# Editing a nanobody against a DUF3494 domain-containing protein

The target is a DUF3494 domain-containing protein.

Target sequence: MSSLTSPITLLNAVVATGASTAVQVDSGQPAFLQVSGITSATVALQGSLDGTNWSTLGTALTANGIITVQNAPTYLRANCTVYVTGTITAKVMY

Starting nanobody, numbered sequentially along the chain: QVQLQESGGGLVQAGGSLRLSCKASGITFSSYFFTWYRQAPGKERELVALIDSSGLSKTVDSVKGRFTISRDNVQNTVYLEMNNLKPEDTAVYYCNAEGYQSGDDYWGQGTQVTVSS

In silico complex, binder last:
């Protein structure tokens, strides 16, 4: 079991809607998504069991902050689902 | 006025232990997650451990099994218990508090940890 503990950047100064590349994690472990650079946008932490079908985990952010989940599924990604303004960076620790 | 006050740093021999404390005032402690960062001379500041309001926590691989983060919501204090310290752990350690969806971001002034070989 690998515990990747350095934050990984999933969204790097993006200015549009879109999902990040997915990361595969050890399921059942906590995960944290920290988002900065929101002015007017919505950013979600999303999870998937199969890499194709995605669900939002926790409450999506409309301001800078963090999303925490207690038991991550196999795949995680960040998704900017609404974008108006900002330069959005999202980092995950799992 | 929000203040984060780190303490507990110092000089210790390799293999030794320290417990850092971060006392928070001027915030609703239970509404924040806390992170310990460290910065060695000439290096970028790096995350060491974090803990959310429910006590869910994570540490980086380089300190896994040696460092433990915890929080005391009665004393409004976050701790970093550091065991089996190595010279590579020498750094200024900073406490950070961030709101879940508020944009708040607060930092302490740091406490020096020096591990001699």
């Amino acid at each position: 079991m690998s515990s990747l503990t350095s934050p990984i950047t999933l969204l790097n100064a993006v200015v549009a809607t879109g999902a990040s590349t997915a990361v595969q994690v050890d399921s059942g472990q906590p995960a944290f998504l920290q988002v900065s650079g929101i002015t007017s946008a919505t950013v979600a932490l999303q999870g998937s069991l199969d890499g194709t079908n995605w669900s939002t985990l926790g409450t999506a952010l409309t301001a800078n902050g963090i999303i925490t989940v207690q038991n991550a599924p196999t795949y995680l990604r960040a998704n900017c689902t609404v974008y108006v303004t900002g330069t959005i960076t999202a980092k995950v620790m799992y | 006025q929000v203040q984060l006050q780190e303490s507990g740093g110092g000089l210790v021999q390799a293999g030794g232990s320290l417990r850092l404390s971060c006392k928070a005032s001027g915030i609703t402690f239970s509404s924040y997650f806390f992170t310990w960062y460290r910065q060695a001379p000439g290096k970028e500041r790096e995350l060491v451990a974090l803990i959310d309001s429910s006590g869910l926590s994570k540490t980086v691989d380089s300190v896994k099994g040696r460092f433990t983060i915890s929080r005391d919501n009665v004393q409004n204090t976050v701790y970093l218990e550091m065991n089996n310290l190595k010279p590579e752990d020498t750094a200024v350690y900073y406490c950070n508090a961030e709101g879940y969806q508020s944009g708040d971001d607060y930092w302490g002034q740091g406490t020096q940890v020096t591990v001699s070989s």

All structures here are computed rather than measured, as is every verdict on whether an edit strengthens, weakens or maintains binding.

## L to I at position 50, D to W at position 52, T to R at position 59

Problem: How do these three CDR2 edits affect the starting design?

Solution: Computed binding goes down. Neither design docks convincingly, so contacts cannot explain the drop, and no single edit can be blamed. The starting design remains the incumbent, the best so far.

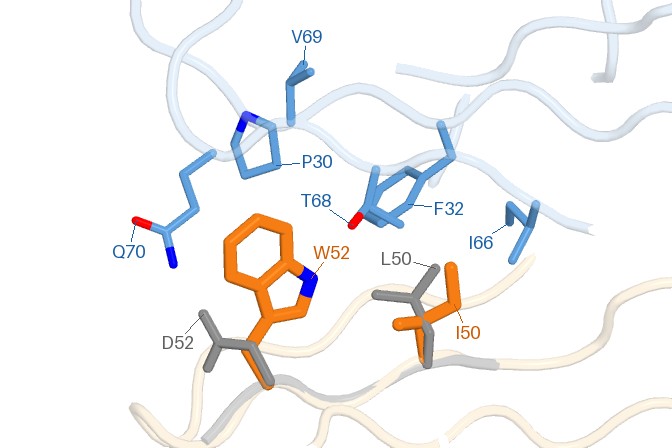
The edits at positions 50 and 52 near target F32, I66 and T68, with the old binder laid onto the new pose, old side chains gray, new ones orange and target residues blue. Dashes in these pictures mark polar contacts in a single prediction; a bond that most other predictions lack is treated as absent in the text.

## K to L at position 58

Problem: What does removing this positive charge from CDR2 do?

Solution: The edit is predicted to be harmful and is dropped. The placement is uncertain with either residue, leaving the cause unknown.

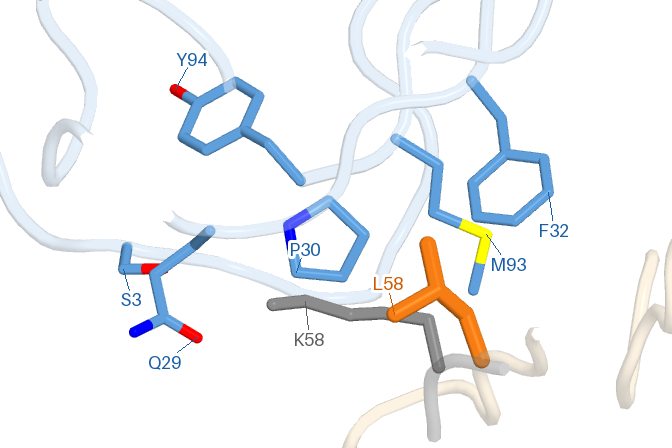
K to L at position 58, with target P30, F32, M93 and Y94.

## E to M at position 98

Problem: What happens when this CDR3 acid becomes methionine?

Solution: Predicted affinity rises. A credible binding arrangement emerges, with binder M98 resting against target Q34, G65 and I66. A flexible, nonpolar side chain probably suits this uncharged strand surface better than a carboxylate, which is costly to strip of water. This design becomes the incumbent.

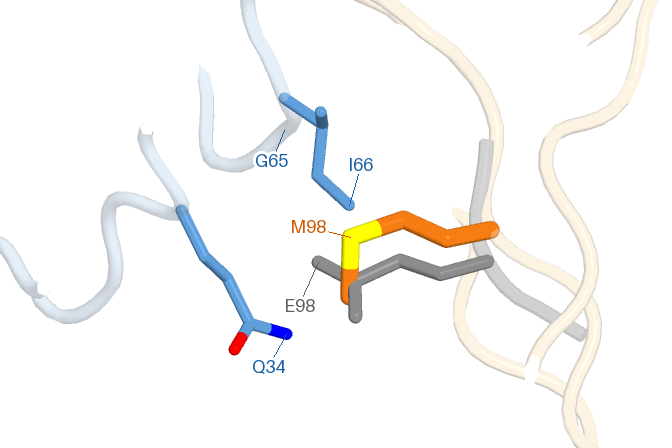
E to M at position 98, with target Q34, G65 and I66.

## T to S at position 59

Problem: Does one methyl group at this CDR2 position matter?

Solution: The edit is predicted to be harmless, with no real gain. Binder T59 makes a backbone-to-backbone hydrogen bond with target L4, whereas S59 only grazes target M93. Meanwhile, binder L47 gains contact with target M93, and binder L56 with target F32, perhaps offsetting the loss. The incumbent stays.

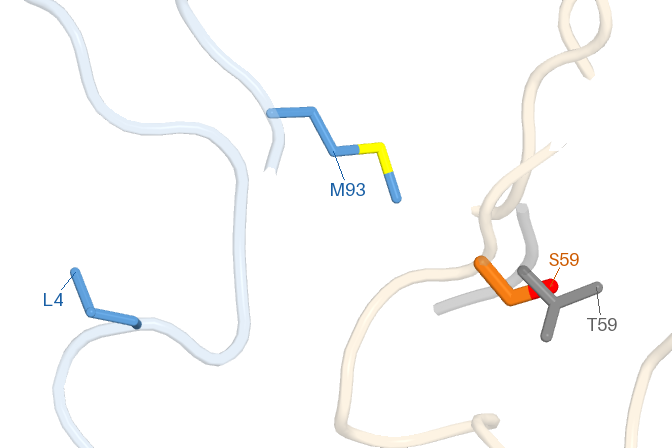
T to S at position 59, with target L4 and M93.

## L to I at position 56

Problem: Can an isomer stand in for this CDR2 leucine?

Solution: The modelled interface deteriorates. Binder L56 lies against target P30 and Q70, but the edited design has no reliable placement. Isoleucine branches closer to the backbone and may fit this spot less well. Leucine is retained.

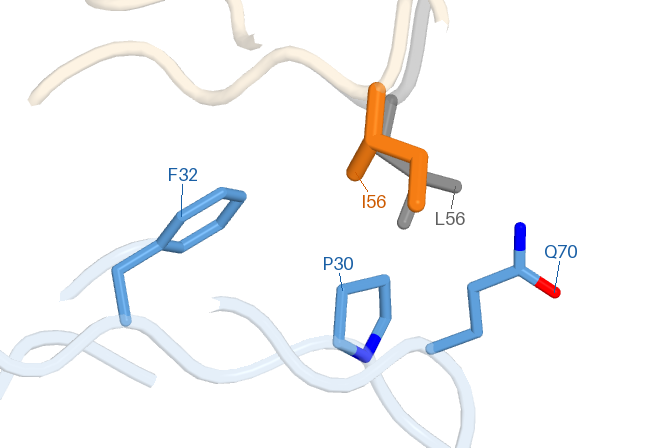
L to I at position 56, with target P30, F32 and Q70.

## L to F at position 50

Problem: How does an aromatic ring fare at this CDR2 site?

Solution: It is predicted to destabilize the complex. The incumbent's L50 sits against target L4, F32 and M93, and with phenylalanine the docking becomes uncertain. The patch is hydrophobic, but may lack room for a ring. The edit is discarded.

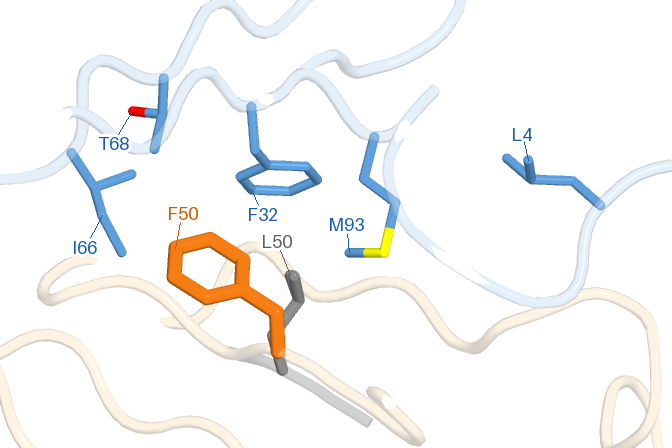
L to F at position 50, with target L4, F32 and M93.

## D to Y at position 52

Problem: What follows from trading this small CDR2 acid for tyrosine?

Solution: Computed binding goes down, so the incumbent holds. Binder D52 only brushes target F32 and T68, yet its replacement leaves no trustworthy arrangement. Tyrosine may be too bulky, as tryptophan may have been in the earlier combination.

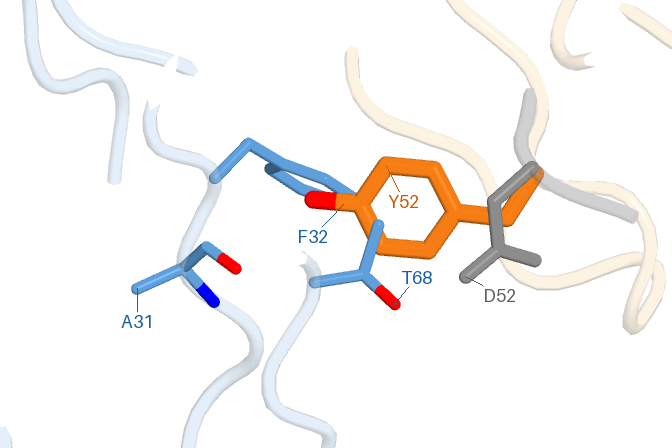
D to Y at position 52, laid onto the earlier pose, with target A31, F32 and T68.

## D to E at position 52, K to M at position 58, Y to H at position 100

Problem: What is the joint effect of two CDR2 edits and one in CDR3?

Solution: Predicted affinity falls, and none is kept. In the incumbent, D52 skims target F32 and T68, K58 lies along target S3, L4, F32 and Y94, and Y100 leans on target I66. The new design cannot be placed with confidence, and the three effects cannot be separated.

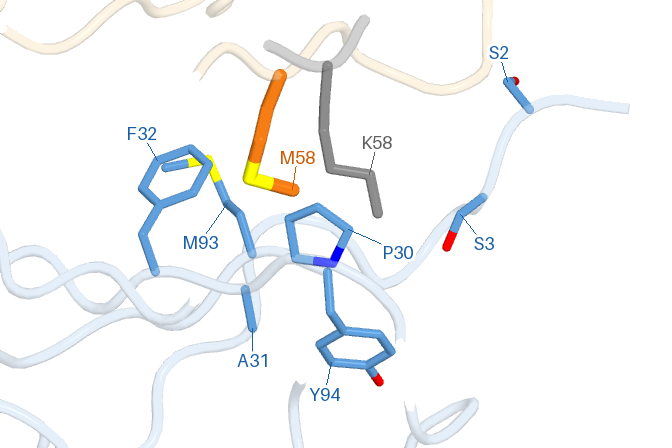
K to M at position 58, with target S3, F32, M93 and Y94.

## L to N at position 50

Problem: How does a small polar amide compare with leucine here?

Solution: The modelled interface improves greatly, making this the incumbent. Binder N50 keeps leucine's contact with target F32 but gives up target L4 and M93, and binder D61 loses a hydrogen bond to target S3. In exchange, binder K58 hydrogen-bonds to the backbone of target P30, while binder L47 and L56 reach target M93 and F32, respectively.

Those last two contacts also appear with T to S at position 59, without benefit, so they are unlikely to be the whole explanation. A compact, less greasy residue may let CDR2 settle better around target F32.

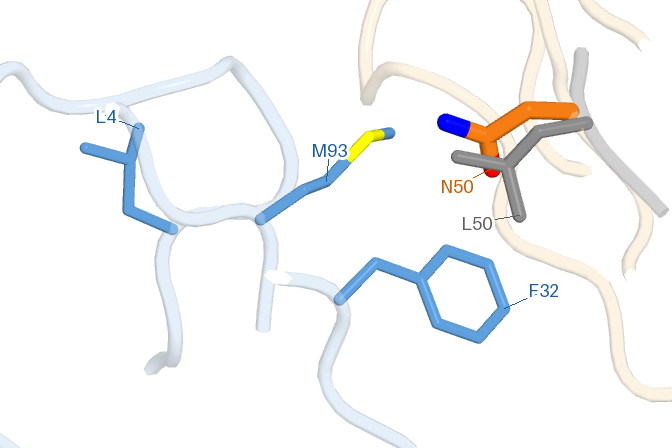
L to N at position 50, with target L4, F32 and M93.

## F to Y at position 33

Problem: What does adding a hydroxyl to this CDR1 ring do?

Solution: Computed binding goes down sharply, and the edit is rejected. Binder F33 nestles against target F32, I66 and T68, while tyrosine yields no dependable complex. The hydroxyl may crowd this largely nonpolar site or be buried without a partner.

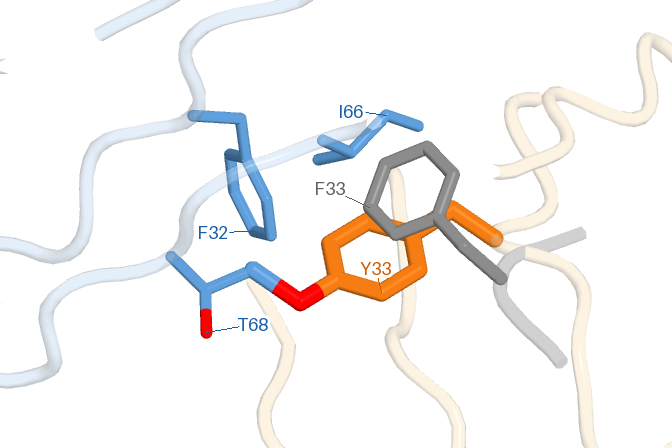
F to Y at position 33, with target F32, I66 and T68.

## F to G at position 33

Problem: What if the same side chain is removed altogether?

Solution: This is predicted to be very harmful. Glycine has nothing to lay against target F32, I66 and T68, and the docking loses its certainty. Together with the tyrosine result, this suggests a site closely matched to phenylalanine, which stays.

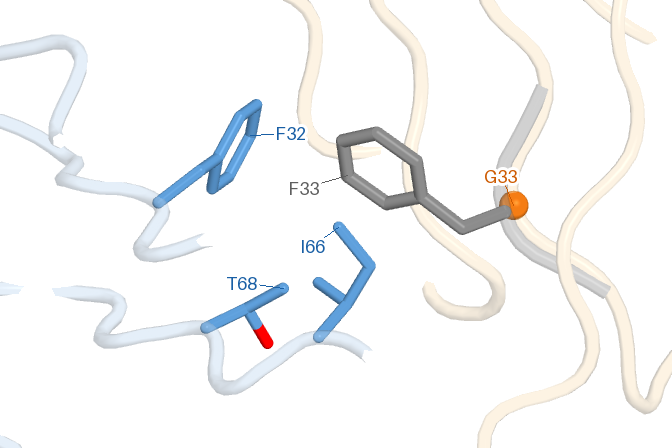
F to G at position 33, laid onto the earlier pose, with target F32, I66 and T68.

## G to N at position 99

Problem: Can this CDR3 glycine take a side chain?

Solution: Predicted affinity falls steeply, leaving the incumbent in place. Binder G99 makes only glancing contact with target N64, G65 and I66, and the asparagine design finds no clear position. Such slight contacts do not explain the size of the loss, but the loop may need a backbone shape that glycine allows.

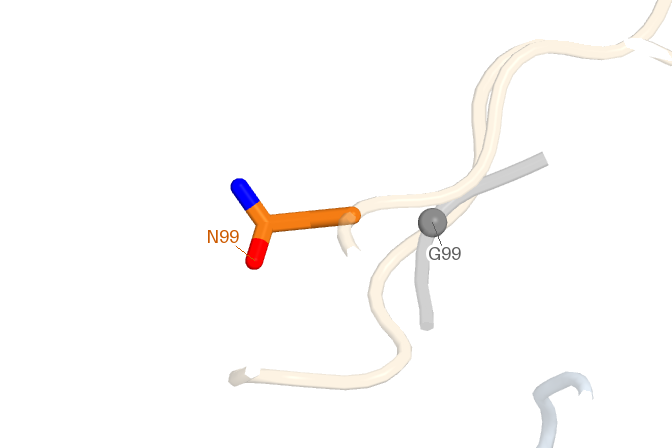
G to N at position 99, with no target residue close enough to be drawn.

## G to S at position 99

Problem: How does the smaller serine do at that position?

Solution: It is predicted to destabilize the complex severely. Glycine's light touch on target N64, G65 and I66 again gives way to an unresolved arrangement. Even a small side chain may disturb the loop or its close approach to the target, so glycine is kept.

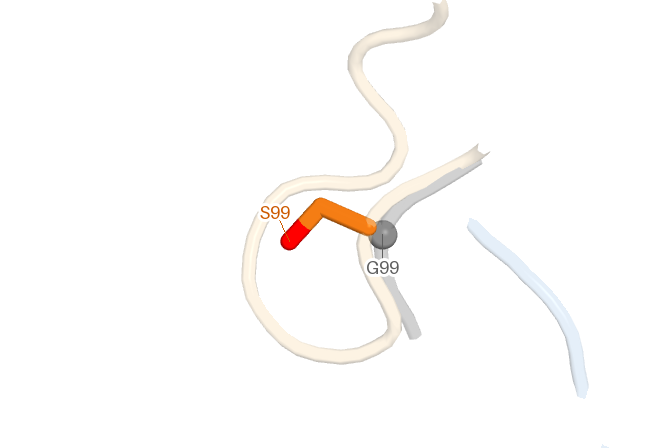
G to S at position 99, laid onto the earlier pose, with no target residue near enough to show.

## K to Q at position 58, T to L at position 59, Y to F at position 100

Problem: How does this combination compare with the incumbent?

Solution: The modelled interface deteriorates badly, and the edits are dropped. The incumbent's K58 hydrogen-bonds to target P30 and also touches target F32, M93 and Y94, while its T59 grazes target M93. Its Y100 both rests on target I66 and shares a backbone hydrogen bond with it. The new design has no credible placement to show which edit matters.

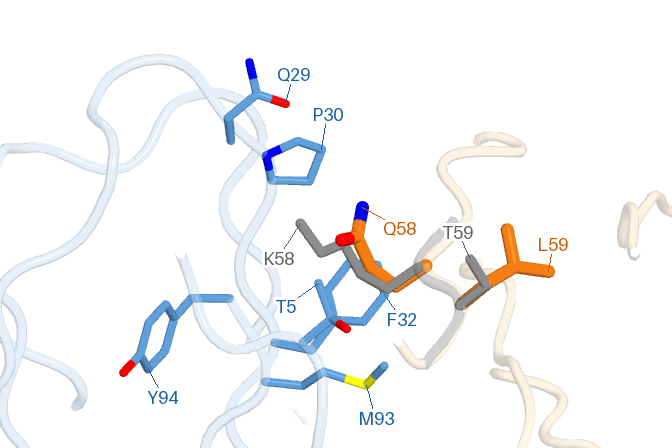
K to Q at position 58 and T to L at position 59, laid onto the earlier pose, with target P30, F32, M93 and Y94.

## L to M at position 56, T to V at position 59, Y to F at position 100

Problem: What comes of three edits that roughly preserve size?

Solution: Computed binding goes far down, and the incumbent stands. Binder L56 covers target P30, F32 and Q70, but neither these contacts nor those at binder positions 59 and 100 can be traced reliably afterward. This design and the previous one both lose hydroxyls at 59 and 100. Either loss could matter, but neither is tested alone.

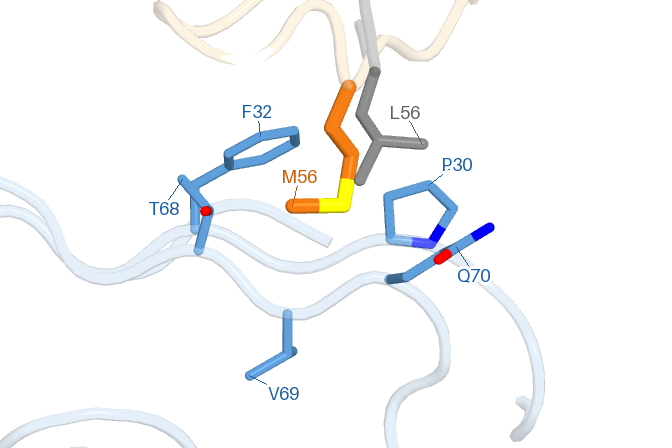
L to M at position 56, with target P30, F32, V69 and Q70.

## Y to Q at position 100

Problem: Can glutamine substitute for this CDR3 tyrosine?

Solution: Predicted affinity falls, so tyrosine stays. The backbone hydrogen bond with target I66 survives, but the packing against it disappears. Binder M98 also loses target G65, and binder Q101 loses target L61. The ring probably both covers target I66 and steadies neighboring residues.

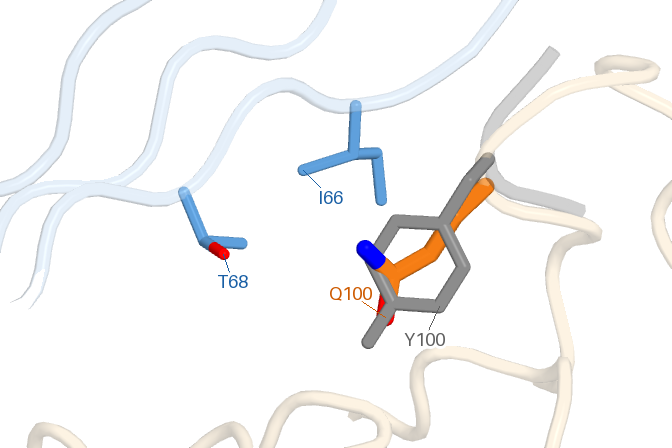
Y to Q at position 100, with target I66 and T68.

## Y to R at position 100

Problem: What about a long, charged side chain there?

Solution: The edit is predicted to be highly harmful and is not adopted. With no firm placement, even the backbone bond to target I66 is in doubt. Arginine, like glutamine, lacks the ring, and its charge may be a further burden beside a hydrophobic residue.

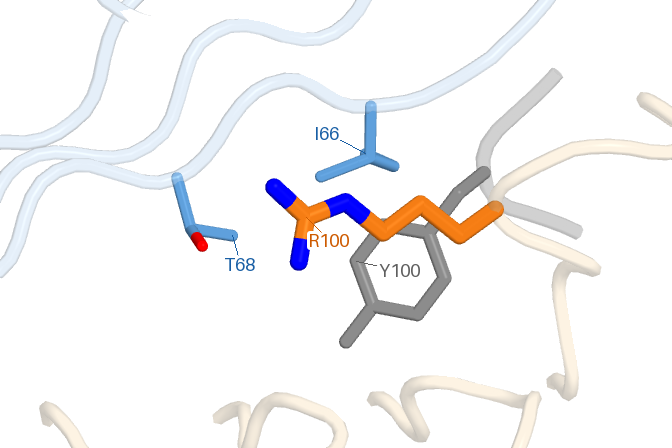
Y to R at position 100, laid onto the earlier pose, with target I66 and T68.

## L to M at position 56, K to L at position 58, T to S at position 59

Problem: How do these CDR2 edits behave together?

Solution: Computed binding goes up, and all three are carried forward. Binder M56 keeps target P30, F32 and Q70 and adds V69. Binder L58 gives up lysine's hydrogen bond and packing with target P30 but retains F32, M93 and Y94. Binder S59, like threonine, only skims target M93.

Methionine's reach and leucine's nonpolar surface plausibly suit this hydrophobic patch, though no edit can be credited individually. Context seems to matter: K to L at position 58 lowers predicted affinity in the starting design, and L to M at position 56 belongs to an earlier losing combination.

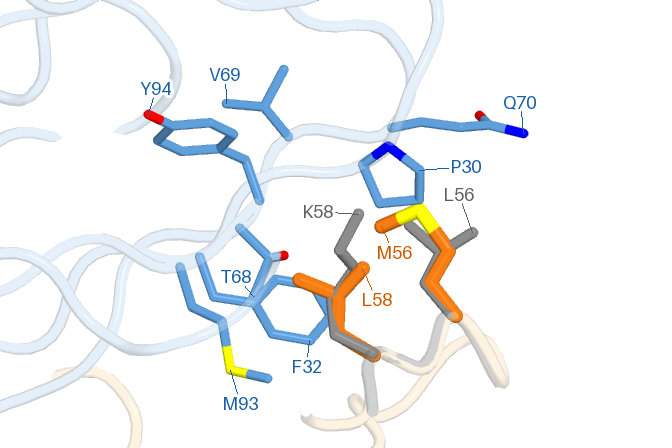
L to M at position 56 and K to L at position 58, with target P30, F32, V69, Q70, M93 and Y94.

## What this target wants from a binder

The best design overall carries L to N at position 50, L to M at position 56, K to L at position 58, T to S at position 59 and E to M at position 98. Its predicted binding is far better than the starting design's, although confidence in the modelled interface is only moderate.

Final sequence: QVQLQESGGGLVQAGGSLRLSCKASGITFSSYFFTWYRQAPGKERELVANIDSSGMSLSVDSVKGRFTISRDNVQNTVYLEMNNLKPEDTAVYYCNAMGYQSGDDYWGQGTQVTVSS

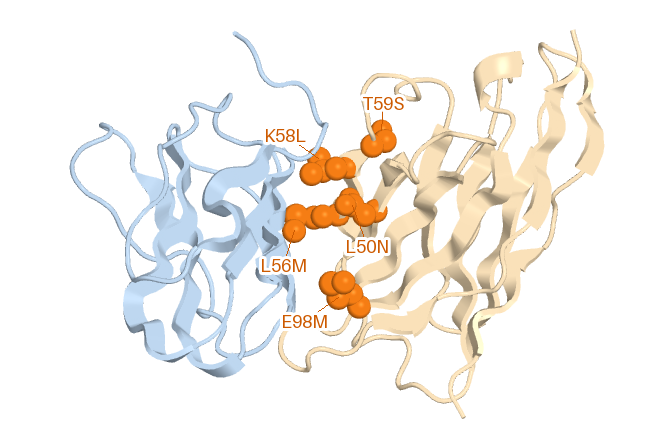
The whole final complex, with the target pale blue, the binder pale orange and side chains that differ from the start as orange spheres.

The predictions favor a mostly nonpolar cover for target F32 and its surroundings. Binder F33 supplies a plain aromatic ring against target F32, I66 and T68. Binder M56 and L58 extend the cover to target P30, V69, M93 and Y94, and framework L47 also meets target M93. Compact polar residues suit binder positions 50 and 52: both N50 and D52 touch target F32, and D52 hydrogen-bonds to target T68.

In CDR3, the predictions favor methionine at 98 against target Q34 and I66, glycine at 99, and tyrosine at 100 against target I66. Binder Y100 and G103 form backbone hydrogen bonds with target I66 and N64, respectively, while binder Q101 rests on target T59 and L61.

On the binder, the predictions argue against aromatic bulk at 50 or 52, isoleucine at 56, an acid at 98, even small side chains at 99, and replacing the rings of F33 or Y100.